The target is a TyrR/PhhR family helix-turn-helix DNA-binding protein from Enterobacteriaceae.

Target sequence: DLLNLPPLRDCPQDIMPLTELFVARFADEQGVPRPKLSADLSTVLTRYGWPGNVRQLKNAIYRALTQLEGYELRPQDILLPDYDAATVAVGEDAMEGSLDDITSRFERSVLTQLYRSYPSTRKLAKRLGVSHTAIANKLREYGLSQKKGEE

Starting minibinder: MSPEERRRRAELARLAAELLRLLADRDAPPRAIGAAWRRAEEYMTEDEAHRVGRLYMRYIMRGRPPETLRMIREEFRRILQ

Structure prediction before any mutation:
């Protein structure tokens, strides 16, 4: 039975009740008030893909509540990584083409995701353990440069 | 003041005192503190609960600073004036 559970993304009606459950459990465990859930939280959480399903949701909520600075849980308080790039890399379409095609598509996915966190070629190169020149070439090849006016 | 508002303030005064006692007690079980909050919350407006709730959350999650407990006590005093 457990092996036949649908992905959380296919049961969006479960996301907010589970979120409320996890918030309540956290509050009871810590002896803190239950924060209010912002009006836009439902829209954001139900549109996210949840590749880690219920376990990911629980962990995301607990992490957000541990770090919460106020009394309202908002979408920006919840870390929602962009797994789309990584999960696309392992999907059926991600395996199309030559090895070079597959590798490039995965590489583009990784660079796209990490460039958001490391928006400097130097920082990104350091994070990935490669030369600044190699990263600069890859960003240019994939059209990911954010330089205004010079590109 | 209406009889209903007088009743609300009387009940909240008792519940706030209970919550404050539990917040000051380092041995109070977390669930007892939470239950005391939920009882008091029923007698607060949304704005009042927001103002006190922020301080209460900060108090527990930041290692129970005495200054924050004083701020919680002061907010209840203002509400109950």
């Amino acid at each position: 039975d457990l092996l036949n559970l649908p992905p959380l993304r296919d049961c969006p009606q479960d996301i907010m009740p589970l979120t409320e459950l996890f918030v309540a459990r956290f509050a009871d465990e810590q002896g803190v008030p239950r924060p209010k859930l912002s009006a836009d939280l439902s829209t954001v959480l139900t549109r996210y893909g949840w590749p880690g399903n219920v376990r990911q949701l629980k962990n995301a909520i607990y992490r957000a509540l541990t770090q919460l600075e106020g009394y309202e849980l908002r979408p920006q308080d919840i870390l929602l990584p962009d797994y789309d790039a990584a999960t696309v890399a392992v999907g059926e379409d991600a395996m199309e083409g030559s090895l070079d095609d597959i590798t490039s598509r995965f590489e583009r996915s990784v660079l796209t995701q990490l460039y958001r966190s490391y928006p400097s070629t130097r920082k990104l190169a350091k994070r990935l353990g490669v030369s600044h020149t190699a990263i600069a070439n890859k960003l240019r090849e994939y059209g990911l440069s954010q330089k205004k006016g010079e590109e | 003041m209406s009889p209903e508002e007088r009743r609300r303030r009387a009940e909240l005064a008792r519940l706030a005192a209970e919550l404050l006692r539990l917040l000051a007690d380092r041995d109070a079980p977390p669930r007892a503190i939470g239950a005391a909050w939920r009882r008091a919350e029923e007698y607060m407006t949304e704005d009042e609960a927001h103002r006190v709730g922020r301080l209460y959350m900060r108090y527990i999650m930041r290692g129970r600073p005495p200054e924050t407990l004083r701020m919680i006590r002061e907010e209840f005093r203002r509400i109950l004036q």

Every structure and effect described here comes from a prediction model, with no binding measured in the lab.

## Trial 1

The binder changes from Y to D at position 56 and I to K at position 60, both in helix 3. Y56 packs against the target's G31, V32 and P33 and hydrogen bonds to the G31 backbone, while I60 rests on V32. The pair is expected to reduce affinity. No reliable binding arrangement emerges, perhaps because two charges now face a nonpolar loop.

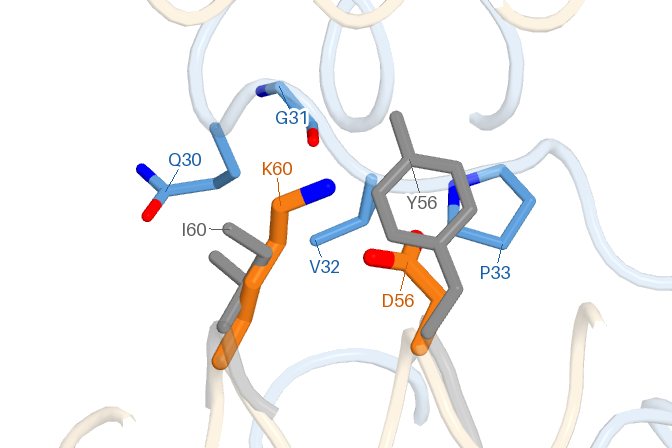
Binder mutations Y56D and I60K overlaid on the earlier pose near target Q30 to P33, with old side chains gray, new ones orange and target residues blue. Only one of the repeated predictions is pictured each time, with dashes for its possible hydrogen bonds; the text follows the consensus of the predictions, so the two can differ.

## Trial 2

Three binder mutations come together: P to L at position 30, R to V at 54 and Y to L at 56. P30, in helix 2, grazes target residues D28 to G31, R54 brushes G70 and Y71, and Y56 lies on the G31 to P33 loop. This is a poorer predicted binder. Its placement is uncertain, and no single mutation can be blamed.

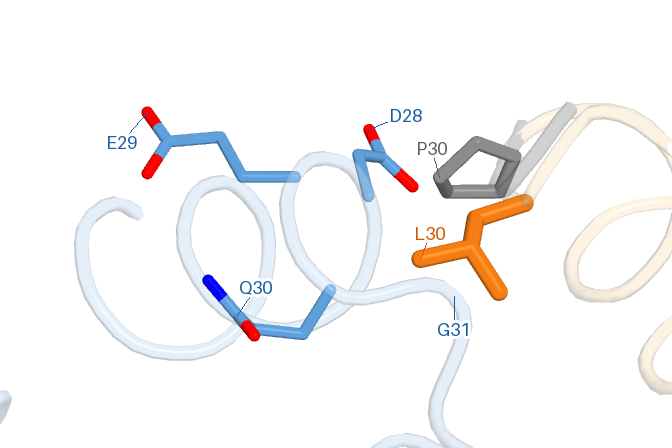
P30L superimposed on the earlier pose, beside target D28 to G31.

## Trial 3

The binder goes from W to L at position 37, in helix 2, and E to Y at 46, in helix 3. W37 packs on target P33, and E46 forms a salt bridge with target K36. The variant is predicted to bind more weakly, and the model cannot settle on a complex. Losing the broad ring, the charge pair or both could be responsible.

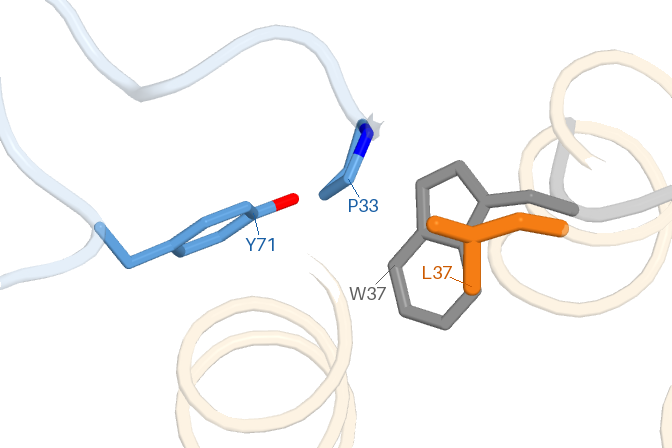
W37L overlaid on the earlier pose, with target P33 and Y71.

## Trial 4

Helix 3 takes A to S at position 49 and I to L at 60. A49 just reaches target Y71, and I60 sits against target V32. A weaker binder is expected, with no dependable pose. Both mutations are mild, and the contacts do not explain the result.

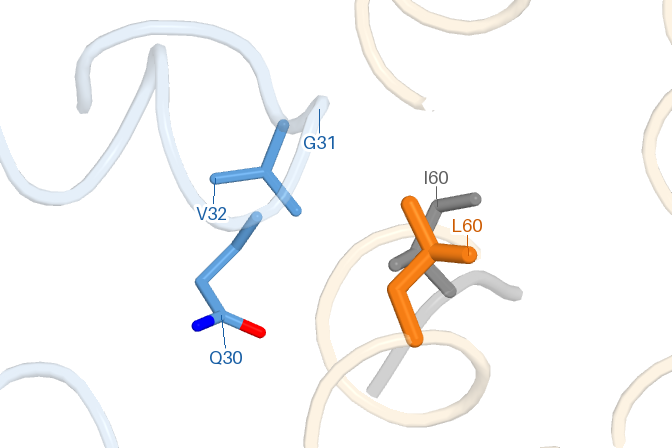
I60L near target Q30, G31 and V32.

## Trial 5

Next come I to F at position 33, in helix 2, and A to L at 49. The old side chains make only glancing contact with target G31 and Y71, respectively. These mutations are expected to reduce affinity. The binder finds no clear position, possibly because one or both sites lack room for a larger residue.

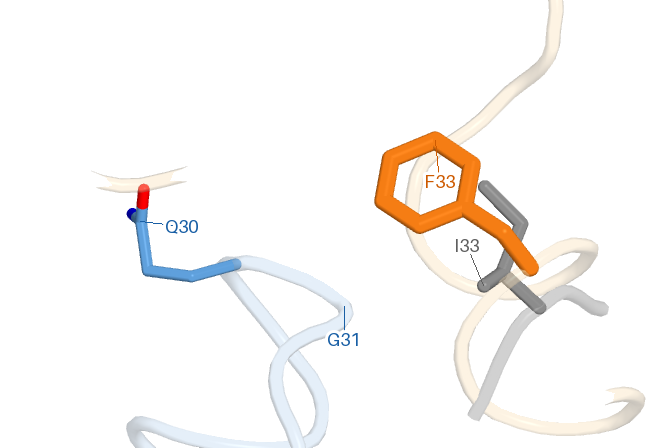
I33F beside target Q30 and G31.

## Trial 6

This trial pairs E to Q at position 41, in helix 2, with Y to K at 56. E41 hydrogen bonds to target Y71, and Y56 covers the target's G31 to P33 loop. Binding is predicted to be weaker, and the docking is uncertain. Glutamine can still hydrogen bond, so a lysine facing the nonpolar loop is a plausible but untested cause.

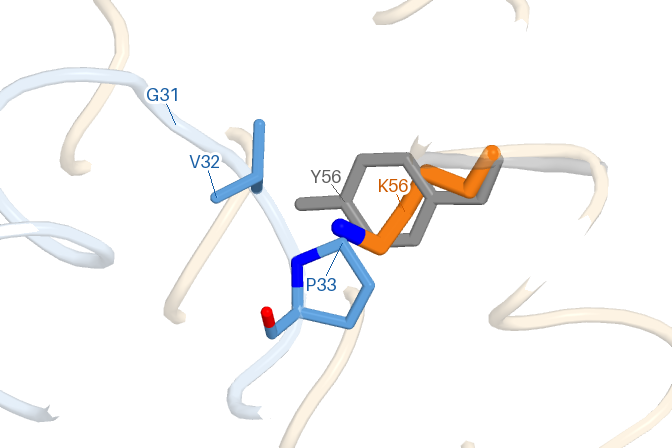
Y56K placed on the earlier pose, facing target G31, V32 and P33.

## Trial 7

The only mutation is Y to V at position 56, replacing the ring that spans target G31 to P33 and hydrogen bonds to the G31 backbone. It is expected to enhance affinity, and the variant becomes the running best.

V56 packs on P33 alone. Binder E41 also loses its hydrogen bond to target Y71, and binder M57 loses its contact with P33, so the contacts do not account for the gain. A compact nonpolar side chain may simply fit this loop more comfortably.

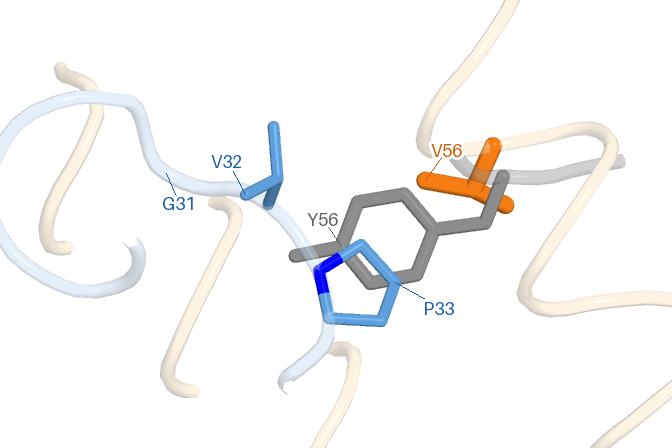
Y56V against target G31, V32 and P33.

## Trial 8

On the V56 design, the mutations are E to Q at position 46 and R to V at 54. Here E46 only skims target K36, while R54 packs on target Y71. The result is a much poorer predicted binder with no well-defined complex. Valine may be too short to cover Y71, though removing the charge near K36 could also matter.

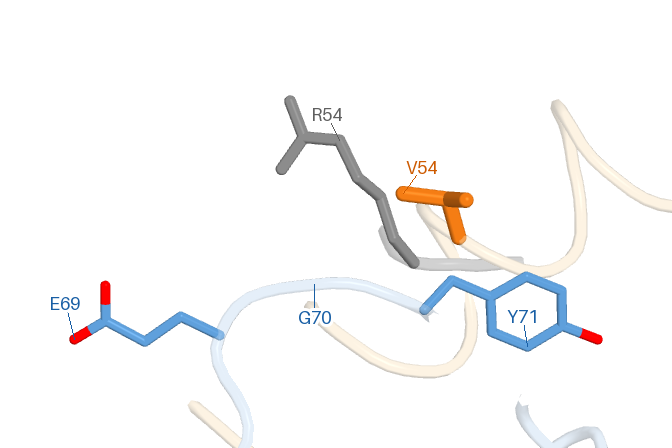
R54V near target E69, G70 and Y71.

## Trial 9

The binder changes from R to K at position 58 and R to M at 62, both in helix 3. R58 has no consistent target contact, and R62 lightly touches target T66 to E69. The variant is predicted to bind far more weakly and cannot be placed with confidence. Losing a positive charge near E69 may contribute, but such light contacts hardly explain so large a drop.

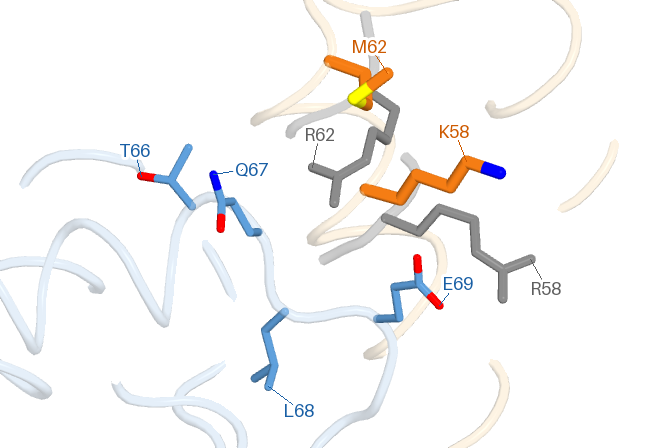
R62M and R58K, with target T66 to E69.

## Trial 10

This trial combines G to A at position 34, in helix 2, with M to K at 57, in helix 3. G34 grazes target G31, and M57 packs on target V32 and L68. The pair is expected to give a stronger binder, and both mutations join the running best.

A34 packs on G31. K57 keeps the V32 contact and hydrogen bonds to the backbone of target L65 and L68. Lysine plausibly suits this spot because its carbon chain can lie on V32 while its amine reaches backbone carbonyls at the end of a helix. Alanine may also steady helix 2, so the credit cannot be divided.

Elsewhere, binder I33 and I60 gain packing on G31, and E41 regains its bond to Y71. Binder R54 and M61 lose their packing on target Y71 and F26, respectively.

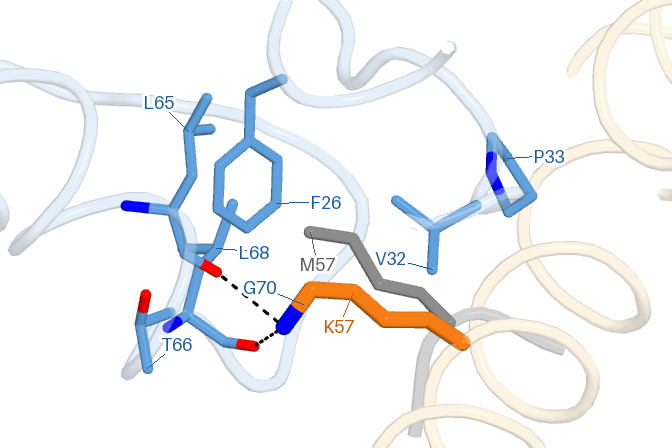
M57K among target F26, V32, P33, L65, T66, L68 and G70.

## Trial 11

The binder receives H to A at position 50, I to V at 60 and T to I at 68. H50 packs on target Y71, I60 on target G31 and V32, and T68, in helix 4, has no steady target contact. This is a better predicted binder, and all three mutations carry forward.

A50 still packs on Y71, V60 keeps V32, and binder I68 remains without a steady contact. Binder W37 gains a hydrogen bond to Y71. Smaller side chains may let the surfaces settle together, though none of the mutations is tested alone.

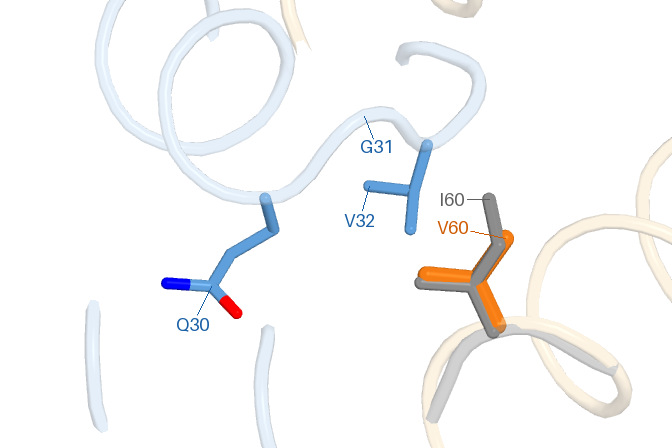
I60V beside target Q30, G31 and V32.

## Trial 12

The mutations are A to M at position 34, E to F at 46 and V to R at 56. In the running best, A34 brushes target A27, D28, G31 and V32, E46 forms a salt bridge with K36, and V56 packs on P33. The combination is expected to reduce affinity sharply, and no trustworthy pose appears. Crowding at 34, the lost charge pair and an arginine against P33 are all possible causes.

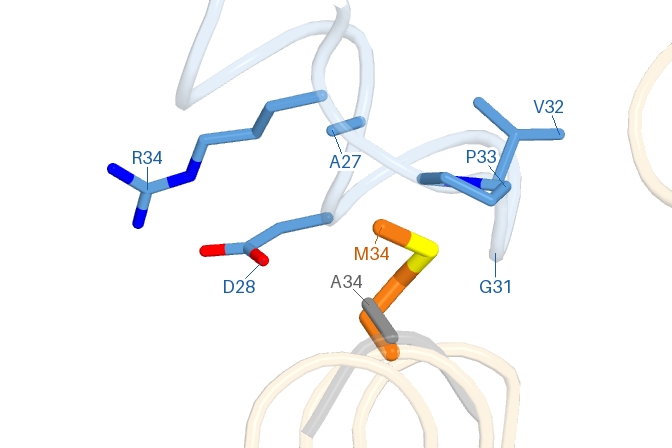
A34M overlaid on the earlier pose, near target A27, D28 and G31 to R34.

## Trial 13

Here the binder has I to T at position 33, A to Y at 34 and E to M at 46. I33 packs on target G31, A34 skims the same region, and E46 pairs with target K36. The variant is predicted to bind more weakly.

Y34 packs on target A27, D28 and R34, but T33 and M46 hardly reach G31 and K36. Binder W37 loses its hydrogen bond to Y71, and binder R38 its salt bridge with D28. The new packing apparently fails to make up for these losses.

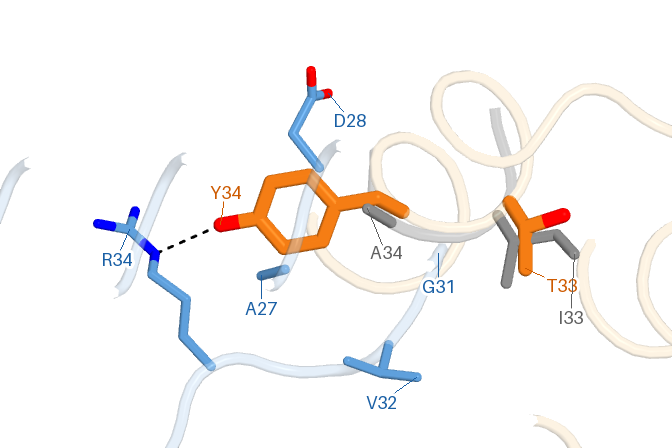
A34Y and I33T near target A27, D28, G31, V32 and R34.

## Trial 14

A single mutation, P to I at position 30, replaces a binder residue that packs on target Q30. A much weaker binder is expected, and the binding mode becomes uncertain. Proline may shape the start of helix 2 or fit where a bulkier residue cannot, and either idea is consistent with the leucine variant in trial 2.

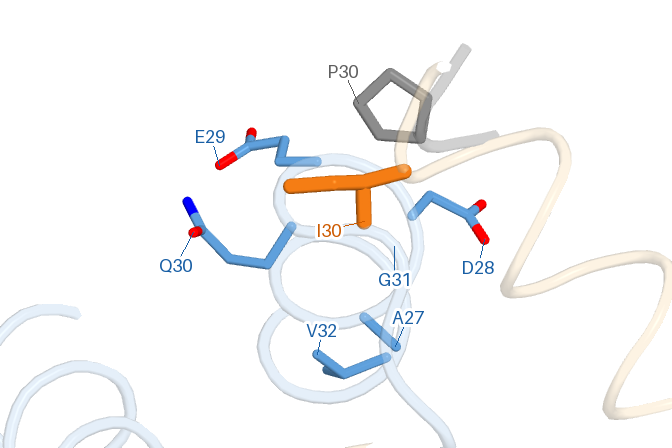
P30I superimposed on the earlier pose, beside target A27 to V32.

## Trial 15

The mutation is E to D at position 5, a helix 1 residue with no steady target contact. Predicted affinity is essentially unchanged, and the running best keeps E5. D5 also makes no steady contact and preserves the charge, which probably explains the lack of effect.

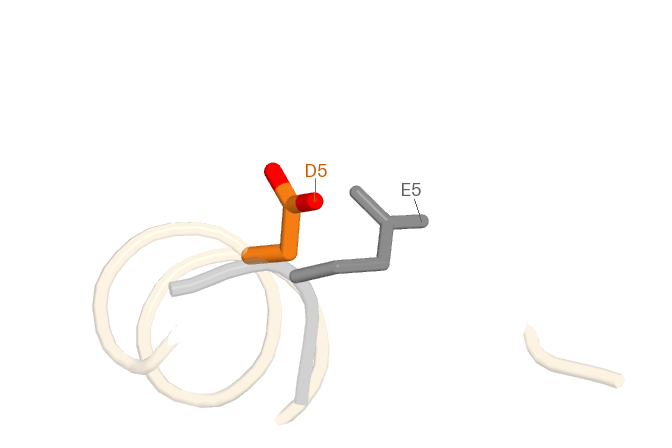
E5D, with no target residue close enough to draw.

## Trial 16

This trial makes A to K at position 34, where the alanine lightly touches target A27, D28, G31 and V32. The variant is predicted to bind far more weakly, with no convincing pose. Lysine's charge near target R34 may hurt, but the methionine and tyrosine variants also fare badly, suggesting that size is the shared problem.

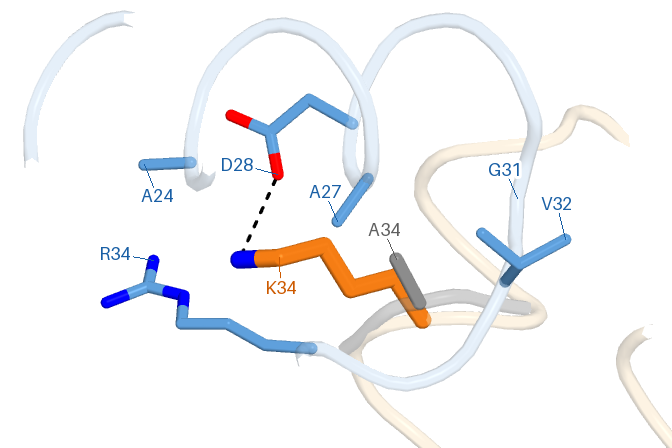
A34K near target A24, A27, D28, G31, V32 and R34.

## The overall design

The best design comes from trial 11 and carries A34, A50, V56, K57, V60 and I68. It has a confidently modelled interface and is predicted to bind much more tightly than the starting minibinder.

Final sequence: MSPEERRRRAELARLAAELLRLLADRDAPPRAIAAAWRRAEEYMTEDEAARVGRLVKRYVMRGRPPEILRMIREEFRRILQ

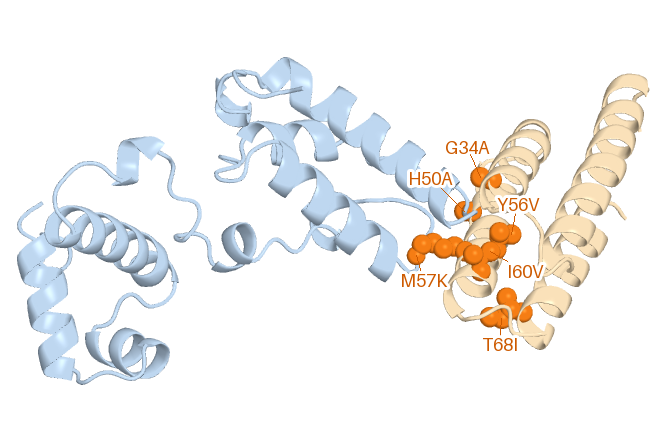
The whole complex, with the target pale blue, the binder pale orange and side chains that differ from the start as orange spheres.

## What this target wants

The predictions favor close nonpolar packing on the target's Q30 to P33 stretch, supplied by binder P30, I33, W37, V56, V60 and M61. The evidence is clearest for proline at 30, valine at 56 and a small residue at 34, since each position is tested alone.

Around that patch, the favored design uses lysine at binder position 57 to reach the L65 and L68 backbone. Target Y71 takes hydrogen bonds from W37 and E41 and packing from W37, A49, A50 and R54. Binder R38, E46 and R62 form salt bridges with target D28, K36 and E69, respectively.

The predictions disfavor large residues at binder position 34 and replacing P30 with a branched aliphatic residue. They also argue against charges at 56 or 60 and against giving up E46, R54 or R62, although those warnings rest on combined mutations.